# A nanobody against an AlpA family phage regulatory protein

Target, a bacterial AlpA family phage regulatory protein (possibly a single domain): MQKQGQTILTGKKMITAYMGRSWRVIQKWIDERHFPARKIDGVWESDMELIIDWRKKEIQRQLKKTWN

Starting nanobody (VHH): QVQLVESGGGMVQPGGSLRLSCAASGFTFSNFFMHWVRRAPGKGPEWVSTINIRGGVTSYADSVEGRFTISRDNAKNTLYLQMNSLKPEDTALYYCAKLVPDPNGNFELYWGQGTQVTVSS

Structure prediction before any mutation:
């Protein structure tokens, strides 16, 4: 289990560093792929646990497509 | 170019353990979430586990949680799956996999050749 309160990613810099992707790509995922991020009081925020669930769902989607 | 090479599979009795490895090359391993997936005989593919880029956040399918542990060593470009308390239903071809965004932001799945795990008395 992950420790509570240590999973929050605050700001574009933390999110991009965590994902290893540019903000342009992350923004496109927010707009088109339900990437779990919200802008709160001018600052983007995400969550490591939500991101790993989102990644799991993307893997599952691709597995259906590849083996179909 | 991109290569993922799984190893460490084999035949074990129920209750046994195996450690799978995946050697990665041709990409910056430390920038990618990594995944284990498996395909049992006559079944579709099943997601097993996911690990984030630094290894601090992991997730597991319900069927393996508590028995399997995903880990990574970014200095060695290697992904691992420690499998304990193995059951016959874990018999499958195990693949390590990564998701790569294309220029349009869609995903493409890359996986290796797989390593066979057979759990049988």
């Amino acid at each position: 289990m992950q420790k509570q309160g240590q999973t929050i990613l605050t700001g574009k810099k933390m999110i991009t560093a965590y994902m290893g992707r540019s903000w342009r790509v992350i923004q496109k995922w927010i707009d088109e792929r339900h990437f779990p991020a919200r802008k709160i009081d001018g600052v983007w925020e995400s969550d490591m646990e939500l991101i790993i669930d989102w990644r799991k769902k993307e893997i599952q989607r691709q597995l259906k497509k590849t083996w179909n | 170019q991109v290569q993922l090479v799984e190893s460490g599979g084999g035949m074990v009795q129920p209750g046994g353990s195996l450690r799978l490895s995946c050697a990665a090359s041709g990409f910056t391993f430390s920038n990618f979430f990594m995944h284990w997936v498996r395909r049992a005989p006559g079944k579709g593919p099943e997601w097993v586990s996911t690990i984030n880029i630094r290894g601090g956040v992991t997730s597991y399918a319900d069927s393996v949680e508590g028995r399997f542990t995903i880990s990574r060593d970014n200095a060695k470009n290697t992904l691992y799956l420690q499998m304990n308390s193995l059951k016959p239903e874990d018999t499958a071809l195990y693949y390590c996999a990564k998701l790569v965004p294309d220029p349009n932001g869609n995903f493409e799945l890359y996986w290796g050749q797989g390593t066979q795990v057979t759990v049988s008395s």

The site was largely helical. Target Tyr18, Met19, Ile51 and Ile52 faced the nanobody's CDR1 and CDR2 loops, target Trp29, Arg33 and Trp54 met CDR3, and target Leu63 and Trp67 lay against the framework. Numbering is sequential along each chain, without an antibody scheme.

All structures and effects on binding described here were computed, and none was measured in a laboratory. Each variant was made from the running best, initially the starting nanobody.

## p.Asn31Tyr

Asn31 in CDR1 formed a backbone hydrogen bond to target Arg21. Upon mutation to tyrosine, the complex was predicted to form as readily, and the change was not kept. The bond persisted, as suits a contact that does not use the side chain.

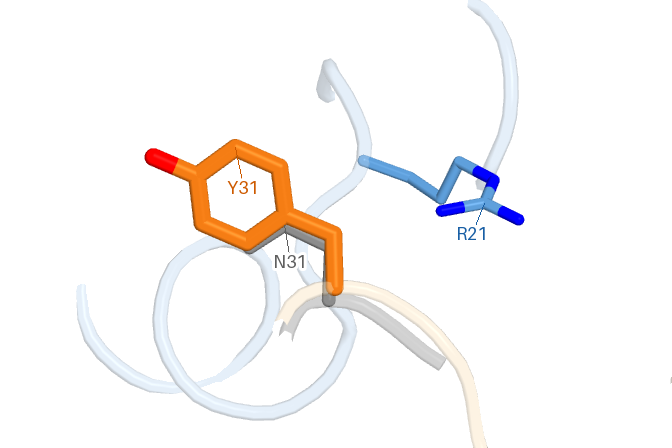
Binder p.Asn31Tyr beside target Arg21, with the old side chain gray, the new one orange and target residues blue. Dashes in these pictures mark polar contacts in a single prediction; the discussion ignores those that don't recur across predictions.

## p.Phe33Gly/p.Val57Ala

Phe33 in CDR1 nestled among target Tyr18, Met19, Ile51 and Arg55, while Val57 in CDR2 touched target Gln2, Met48 and Ile52. For the binder carrying both truncations, predicted association was disfavored relative to the running best, and the pair was dropped. The model could not place this variant reliably. Lost nonpolar surface was a plausible cause, although neither mutation was tested alone.

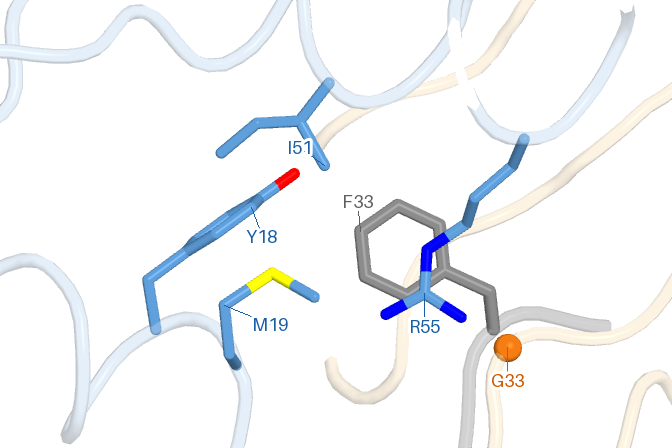
Binder p.Phe33Gly with target Tyr18, Met19, Ile51 and Arg55.

## p.Asn104Gln

Asn104 in CDR3 only grazed target Lys28 and Glu32. By the model's reckoning, the glutamine variant was as good a binder as the running best, which stood. Gln104 found no lasting contact, suggesting a peripheral side chain.

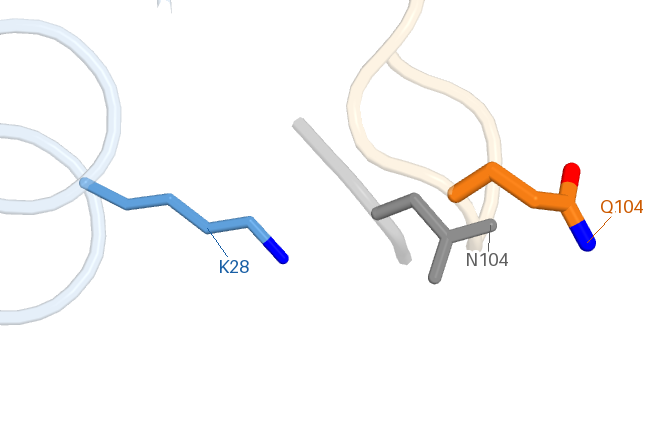
Binder p.Asn104Gln with target Lys28.

## p.Phe107Met

Phe107 in CDR3 rested on target Trp29, Trp54 and Glu58, its backbone bonded to target Gln62. Methionine left predicted binding as it was and was not adopted. It lost the Glu58 contact but kept both tryptophans and the hydrogen bond, so a flexible hydrophobic chain apparently could replace the ring.

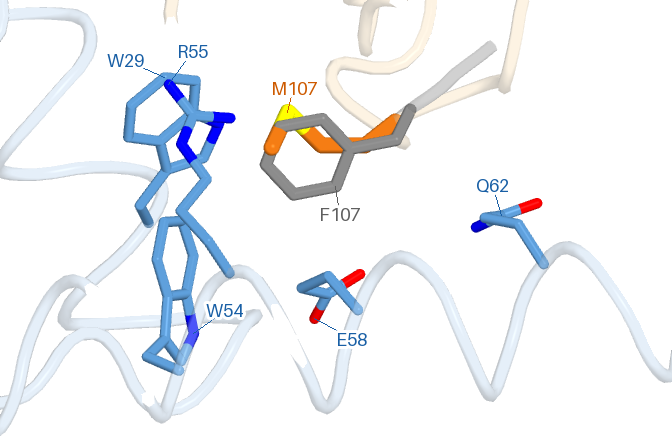
Binder p.Phe107Met with target Trp29, Trp54, Glu58 and Gln62.

## p.Val57Phe

Binder Val57 lay against target Gln2, Met48 and Ile52. With phenylalanine there, the nanobody was expected to bind just like the running best, so valine stayed. The ring met target Thr7 and Met48, seemingly an even exchange of contacts.

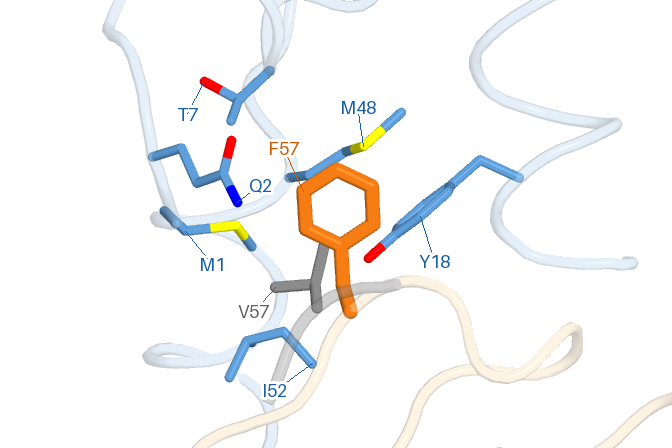
Binder p.Val57Phe with target Gln2, Thr7, Met48 and Ile52.

## p.Thr50Ile

Thr50 in CDR2 touched target Ile52. The computed outcome for isoleucine was flat for binding, and threonine remained. Ile50 also reached target Arg55, binder Leu99 gained a backbone hydrogen bond to that arginine, and binder Leu109 met target Ile59. These added contacts brought no evident benefit.

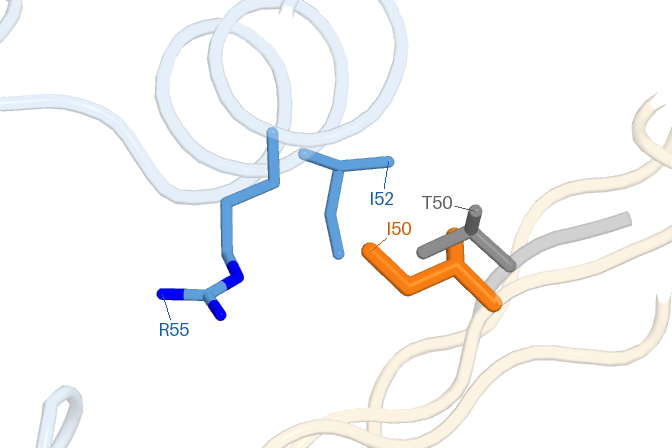
Binder p.Thr50Ile with target Ile52 and Arg55.

## p.Asn106Trp

Asn106 in CDR3 lay against target Arg33 and hydrogen-bonded to it. Upon mutation to tryptophan, the modelled complex formed as readily, leaving the running best unchanged. The bond disappeared, but binder Trp106 and Phe107 both touched the arginine. Aromatic rings pair well with guanidinium groups, which may have compensated.

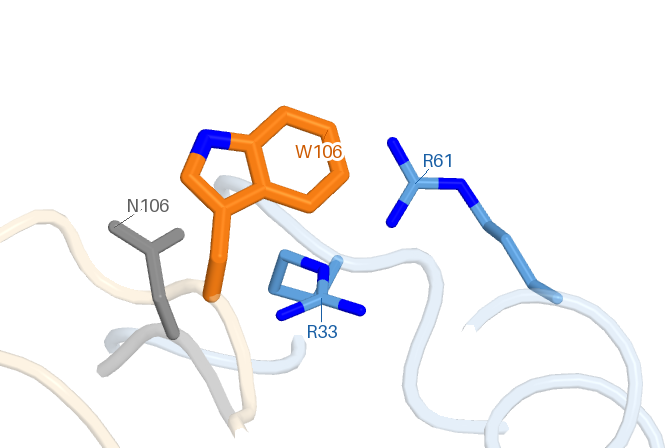
Binder p.Asn106Trp with target Arg33 and Arg61.

## p.Ile53Leu

Ile53 in CDR2 made only glancing contact with target Ala17 and Tyr18. For the binder carrying leucine, predicted association was favored, and this variant became the running best. Leu53 settled against target Met19. Moving the branch point away from the backbone probably let the same hydrophobic volume fit better.

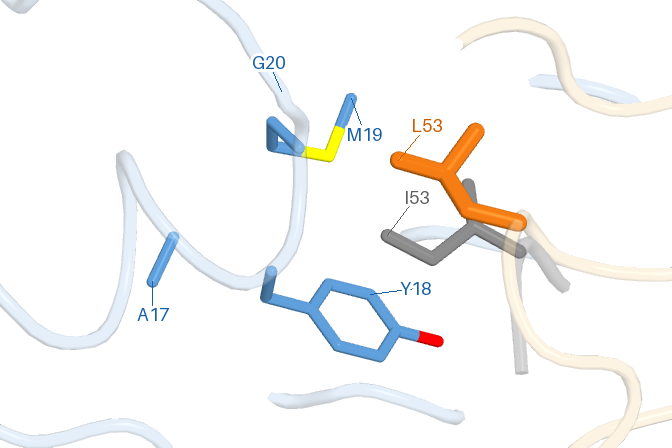
Binder p.Ile53Leu with target Ala17, Tyr18, Met19 and Gly20.

## p.Phe33Met

Binder Phe33 contacted target Tyr18, Met19, Ile51 and Arg55. By the model's reckoning, the methionine variant was a weaker binder, and it was discarded. Met33 kept all these partners and binder Leu99 gained contact with target Arg55, so the contacts alone did not explain the loss. A rigid, flat ring may fill this patch better.

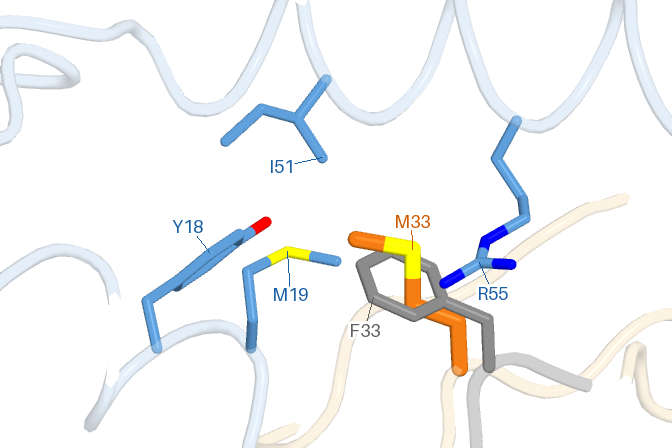
Binder p.Phe33Met with target Tyr18, Met19, Ile51 and Arg55.

## p.Asn52Asp

Asn52 in CDR2 leaned on target Tyr18 and hydrogen-bonded to it. Aspartate strengthened predicted binding and joined Leu53 in the running best. The contacts were unchanged, but a carboxylate may accept a stronger hydrogen bond than an amide of the same size, or complement the target's net positive charge.

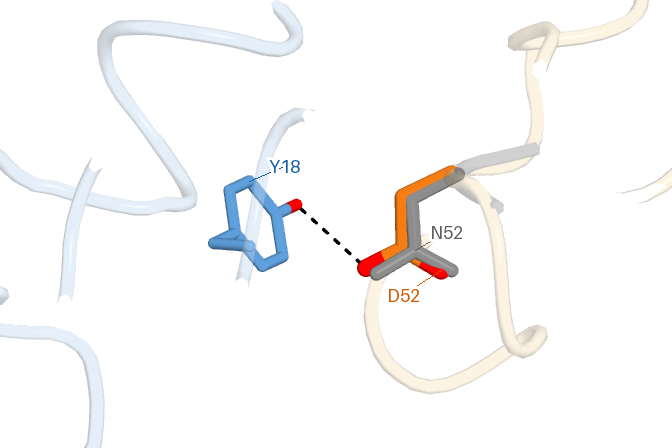
Binder p.Asn52Asp with target Tyr18.

## p.Phe32Asn/p.Asp52Tyr

Phe32 in CDR1 now only brushed target Arg21, while binder Asp52 bonded to target Tyr18. With both mutations, the nanobody was predicted to bind far more loosely, and neither was kept. Asn32 still brushed the arginine, but Tyr52 bonded to the backbone of target Tyr18, and binder Arg54 to that of target Ala17. Binder Phe33, Val57 and Phe107 lost target Tyr18, Met48 and Arg55, respectively. The bulky tyrosine may have shifted the interface, although this pair could not establish that.

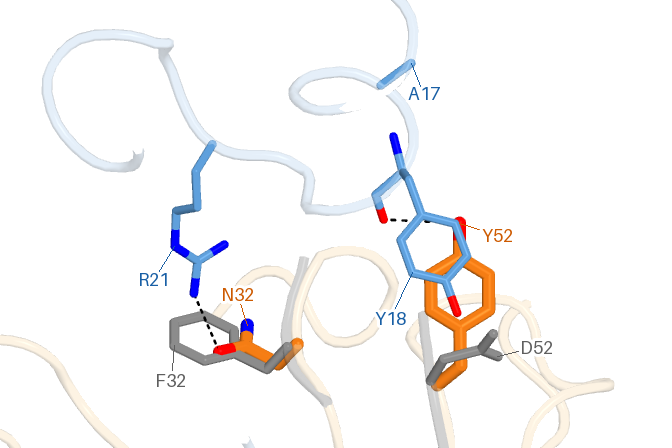
Binder p.Phe32Asn/p.Asp52Tyr with target Ala17, Tyr18 and Arg21.

## p.Asp52Asn/p.Gly105Asp

Binder Asp52 engaged target Tyr18, and the backbone of Gly105 in CDR3 bonded to target Arg33. The computed outcome of the pair was negative for binding, and the running best stood. Both hydrogen bonds survived. Undoing the earlier gain at position 52 could account for the decline, leaving the effect of Asp105 unresolved.

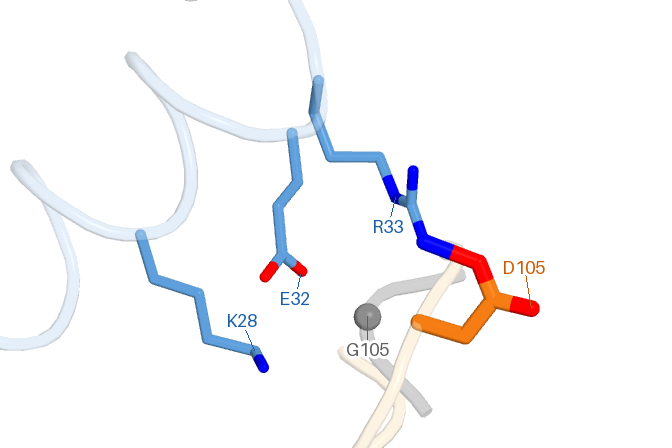
Binder p.Gly105Asp with target Lys28, Glu32 and Arg33.

## p.Gly105Tyr

Binder Gly105 held target Arg33 through its backbone. Upon mutation to tyrosine, the complex was predicted to form as readily, and glycine was retained. Tyr105 hydrogen-bonded to target Arg24, touched target Val25 and Lys28, and moved its backbone bond to target Trp29. In the framework, Trp111 gained target Leu63 while Tyr95 lost target Trp67. Gains and losses apparently balanced.

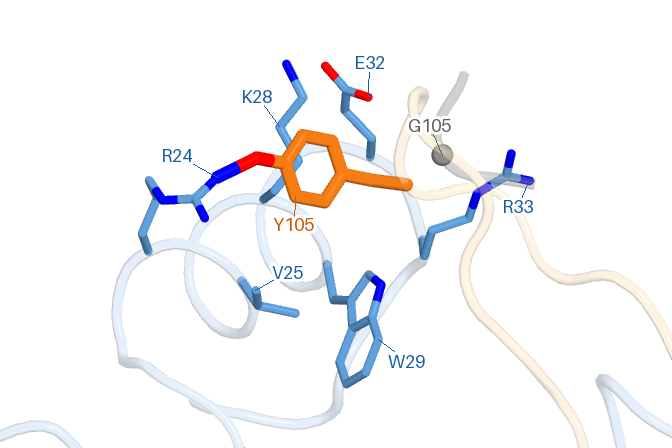
Binder p.Gly105Tyr with target Arg24, Val25, Lys28, Trp29 and Arg33.

## p.Val57Gln/p.Val100Ser

Binder Val57 touched target Met48 and Ile52, whereas Val100 in CDR3 had no consistent target partner. For the binder carrying both mutations, modelled association was favored, making it the running best. Gln57 kept only target Met48, and Ser100 remained unengaged. The contacts did not explain the gain, and neither mutation could be credited alone.

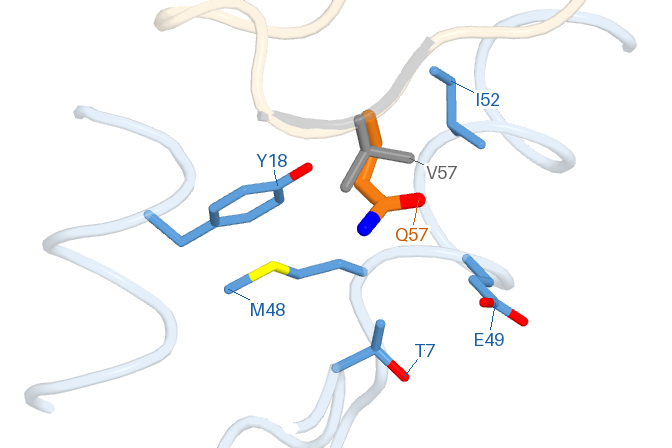
Binder p.Val57Gln with target Thr7, Tyr18, Met48, Glu49 and Ile52.

## p.Asp52Gly/p.Asn106Phe

Binder Asp52 and Asn106 hydrogen-bonded to target Tyr18 and Arg33, respectively. By the model's reckoning, the double variant was a far weaker binder, and it was set aside. Both bonds vanished. Phe106 rested on the arginine, and Gly52 merely skimmed target Ile52, which binder Gln57 now contacted. Since position 106 had tolerated tryptophan, losing the aspartate was the likelier cause, though unproven.

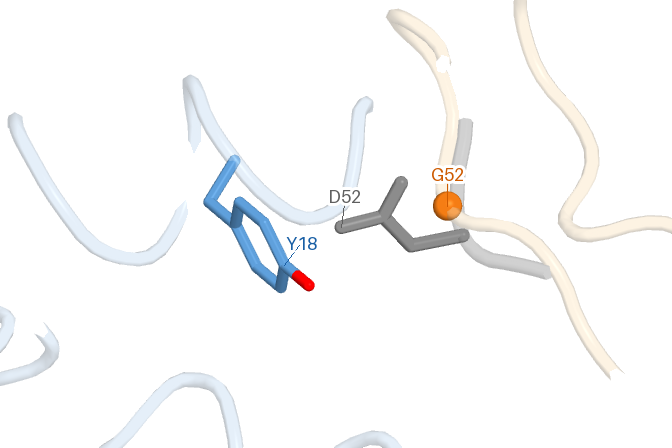
Binder p.Asp52Gly with target Tyr18.

## p.Phe32Asn

Binder Phe32, in marginal contact with target Arg21, was next mutated alone. Asparagine left predicted binding unchanged and was not carried forward. Asn32 hydrogen-bonded to the arginine. The backbones of binder Leu99 and Asn104 bonded to target Arg55 and Lys28, that of Gly105 switched from target Arg33 to Trp29, and binder His35 lost target Arg55. This neutral result pointed to Tyr52 as the main liability in the earlier pairing.

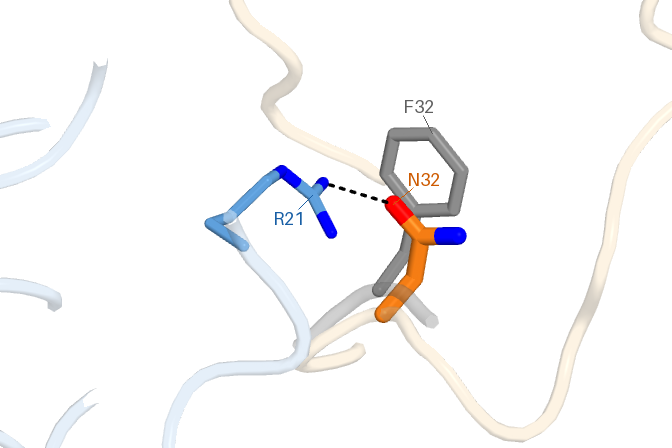
Binder p.Phe32Asn with target Arg21.

## p.Pro101Val

Pro101 in CDR3 sat against target Trp29. With valine, the nanobody was expected to bind just like the running best, and proline stayed. Val101 preserved the contact, suggesting that either small nonpolar residue sufficed. Binder Gly105 again moved its backbone bond from target Arg33 to Trp29, while binder Phe107 picked up that arginine.

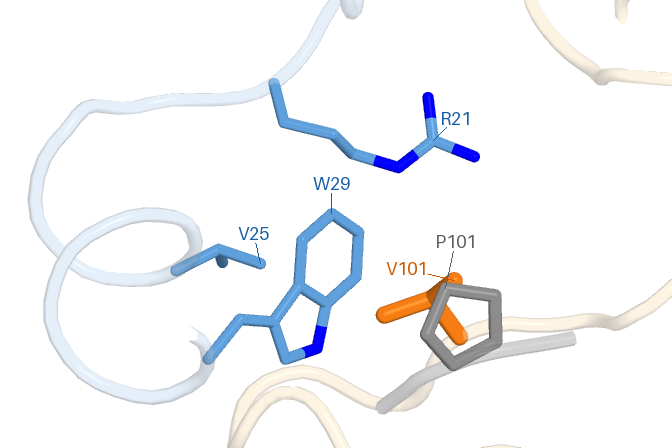
Binder p.Pro101Val with target Arg21, Val25 and Trp29.

## The final design and the target's preferences

The overall best carried p.Asn52Asp/p.Ile53Leu/p.Val57Gln/p.Val100Ser. It was predicted to bind far better than the starting nanobody, with a confidently modelled interface.

Final sequence: QVQLVESGGGMVQPGGSLRLSCAASGFTFSNFFMHWVRRAPGKGPEWVSTIDLRGGQTSYADSVEGRFTISRDNAKNTLYLQMNSLKPEDTALYYCAKLSPDPNGNFELYWGQGTQVTVSS

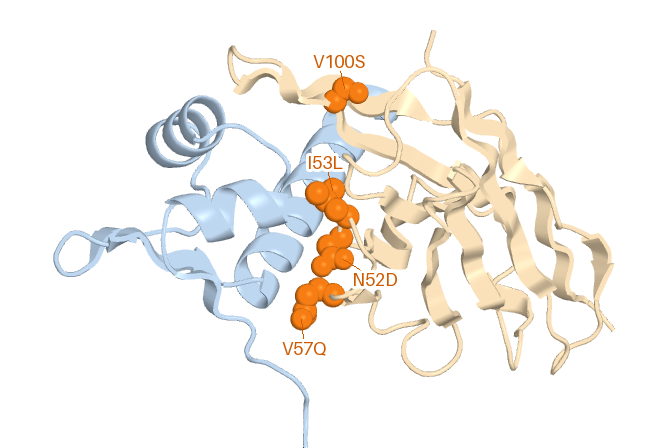
The final complex, with the target pale blue, the binder pale orange and side chains that differ from the start as orange spheres.

The predictions favored a close fit around target Tyr18 and Met19: an aromatic ring at binder position 33, a compact acidic hydrogen-bond acceptor at 52, and leucine over isoleucine at 53. Polar Gln57 and Ser100 were favored as a pair.

Elsewhere, target Trp29 accepted either nonpolar residue tried at each of binder positions 101 and 107. Binder Val37, Pro45, Trp47, Tyr95, Leu99, Leu109 and Trp111 covered the target helix bearing Ile59, Leu63 and Trp67, although these positions were never varied. Larger side chains at binder positions 31, 50 and 104 to 106 brought no predicted gain, even when they added contacts.

The predictions argued against replacing binder Phe33 with methionine or neutralizing Asp52. On the less direct evidence of paired mutations, they also disfavored glycine at 33 and either glycine or tyrosine at 52.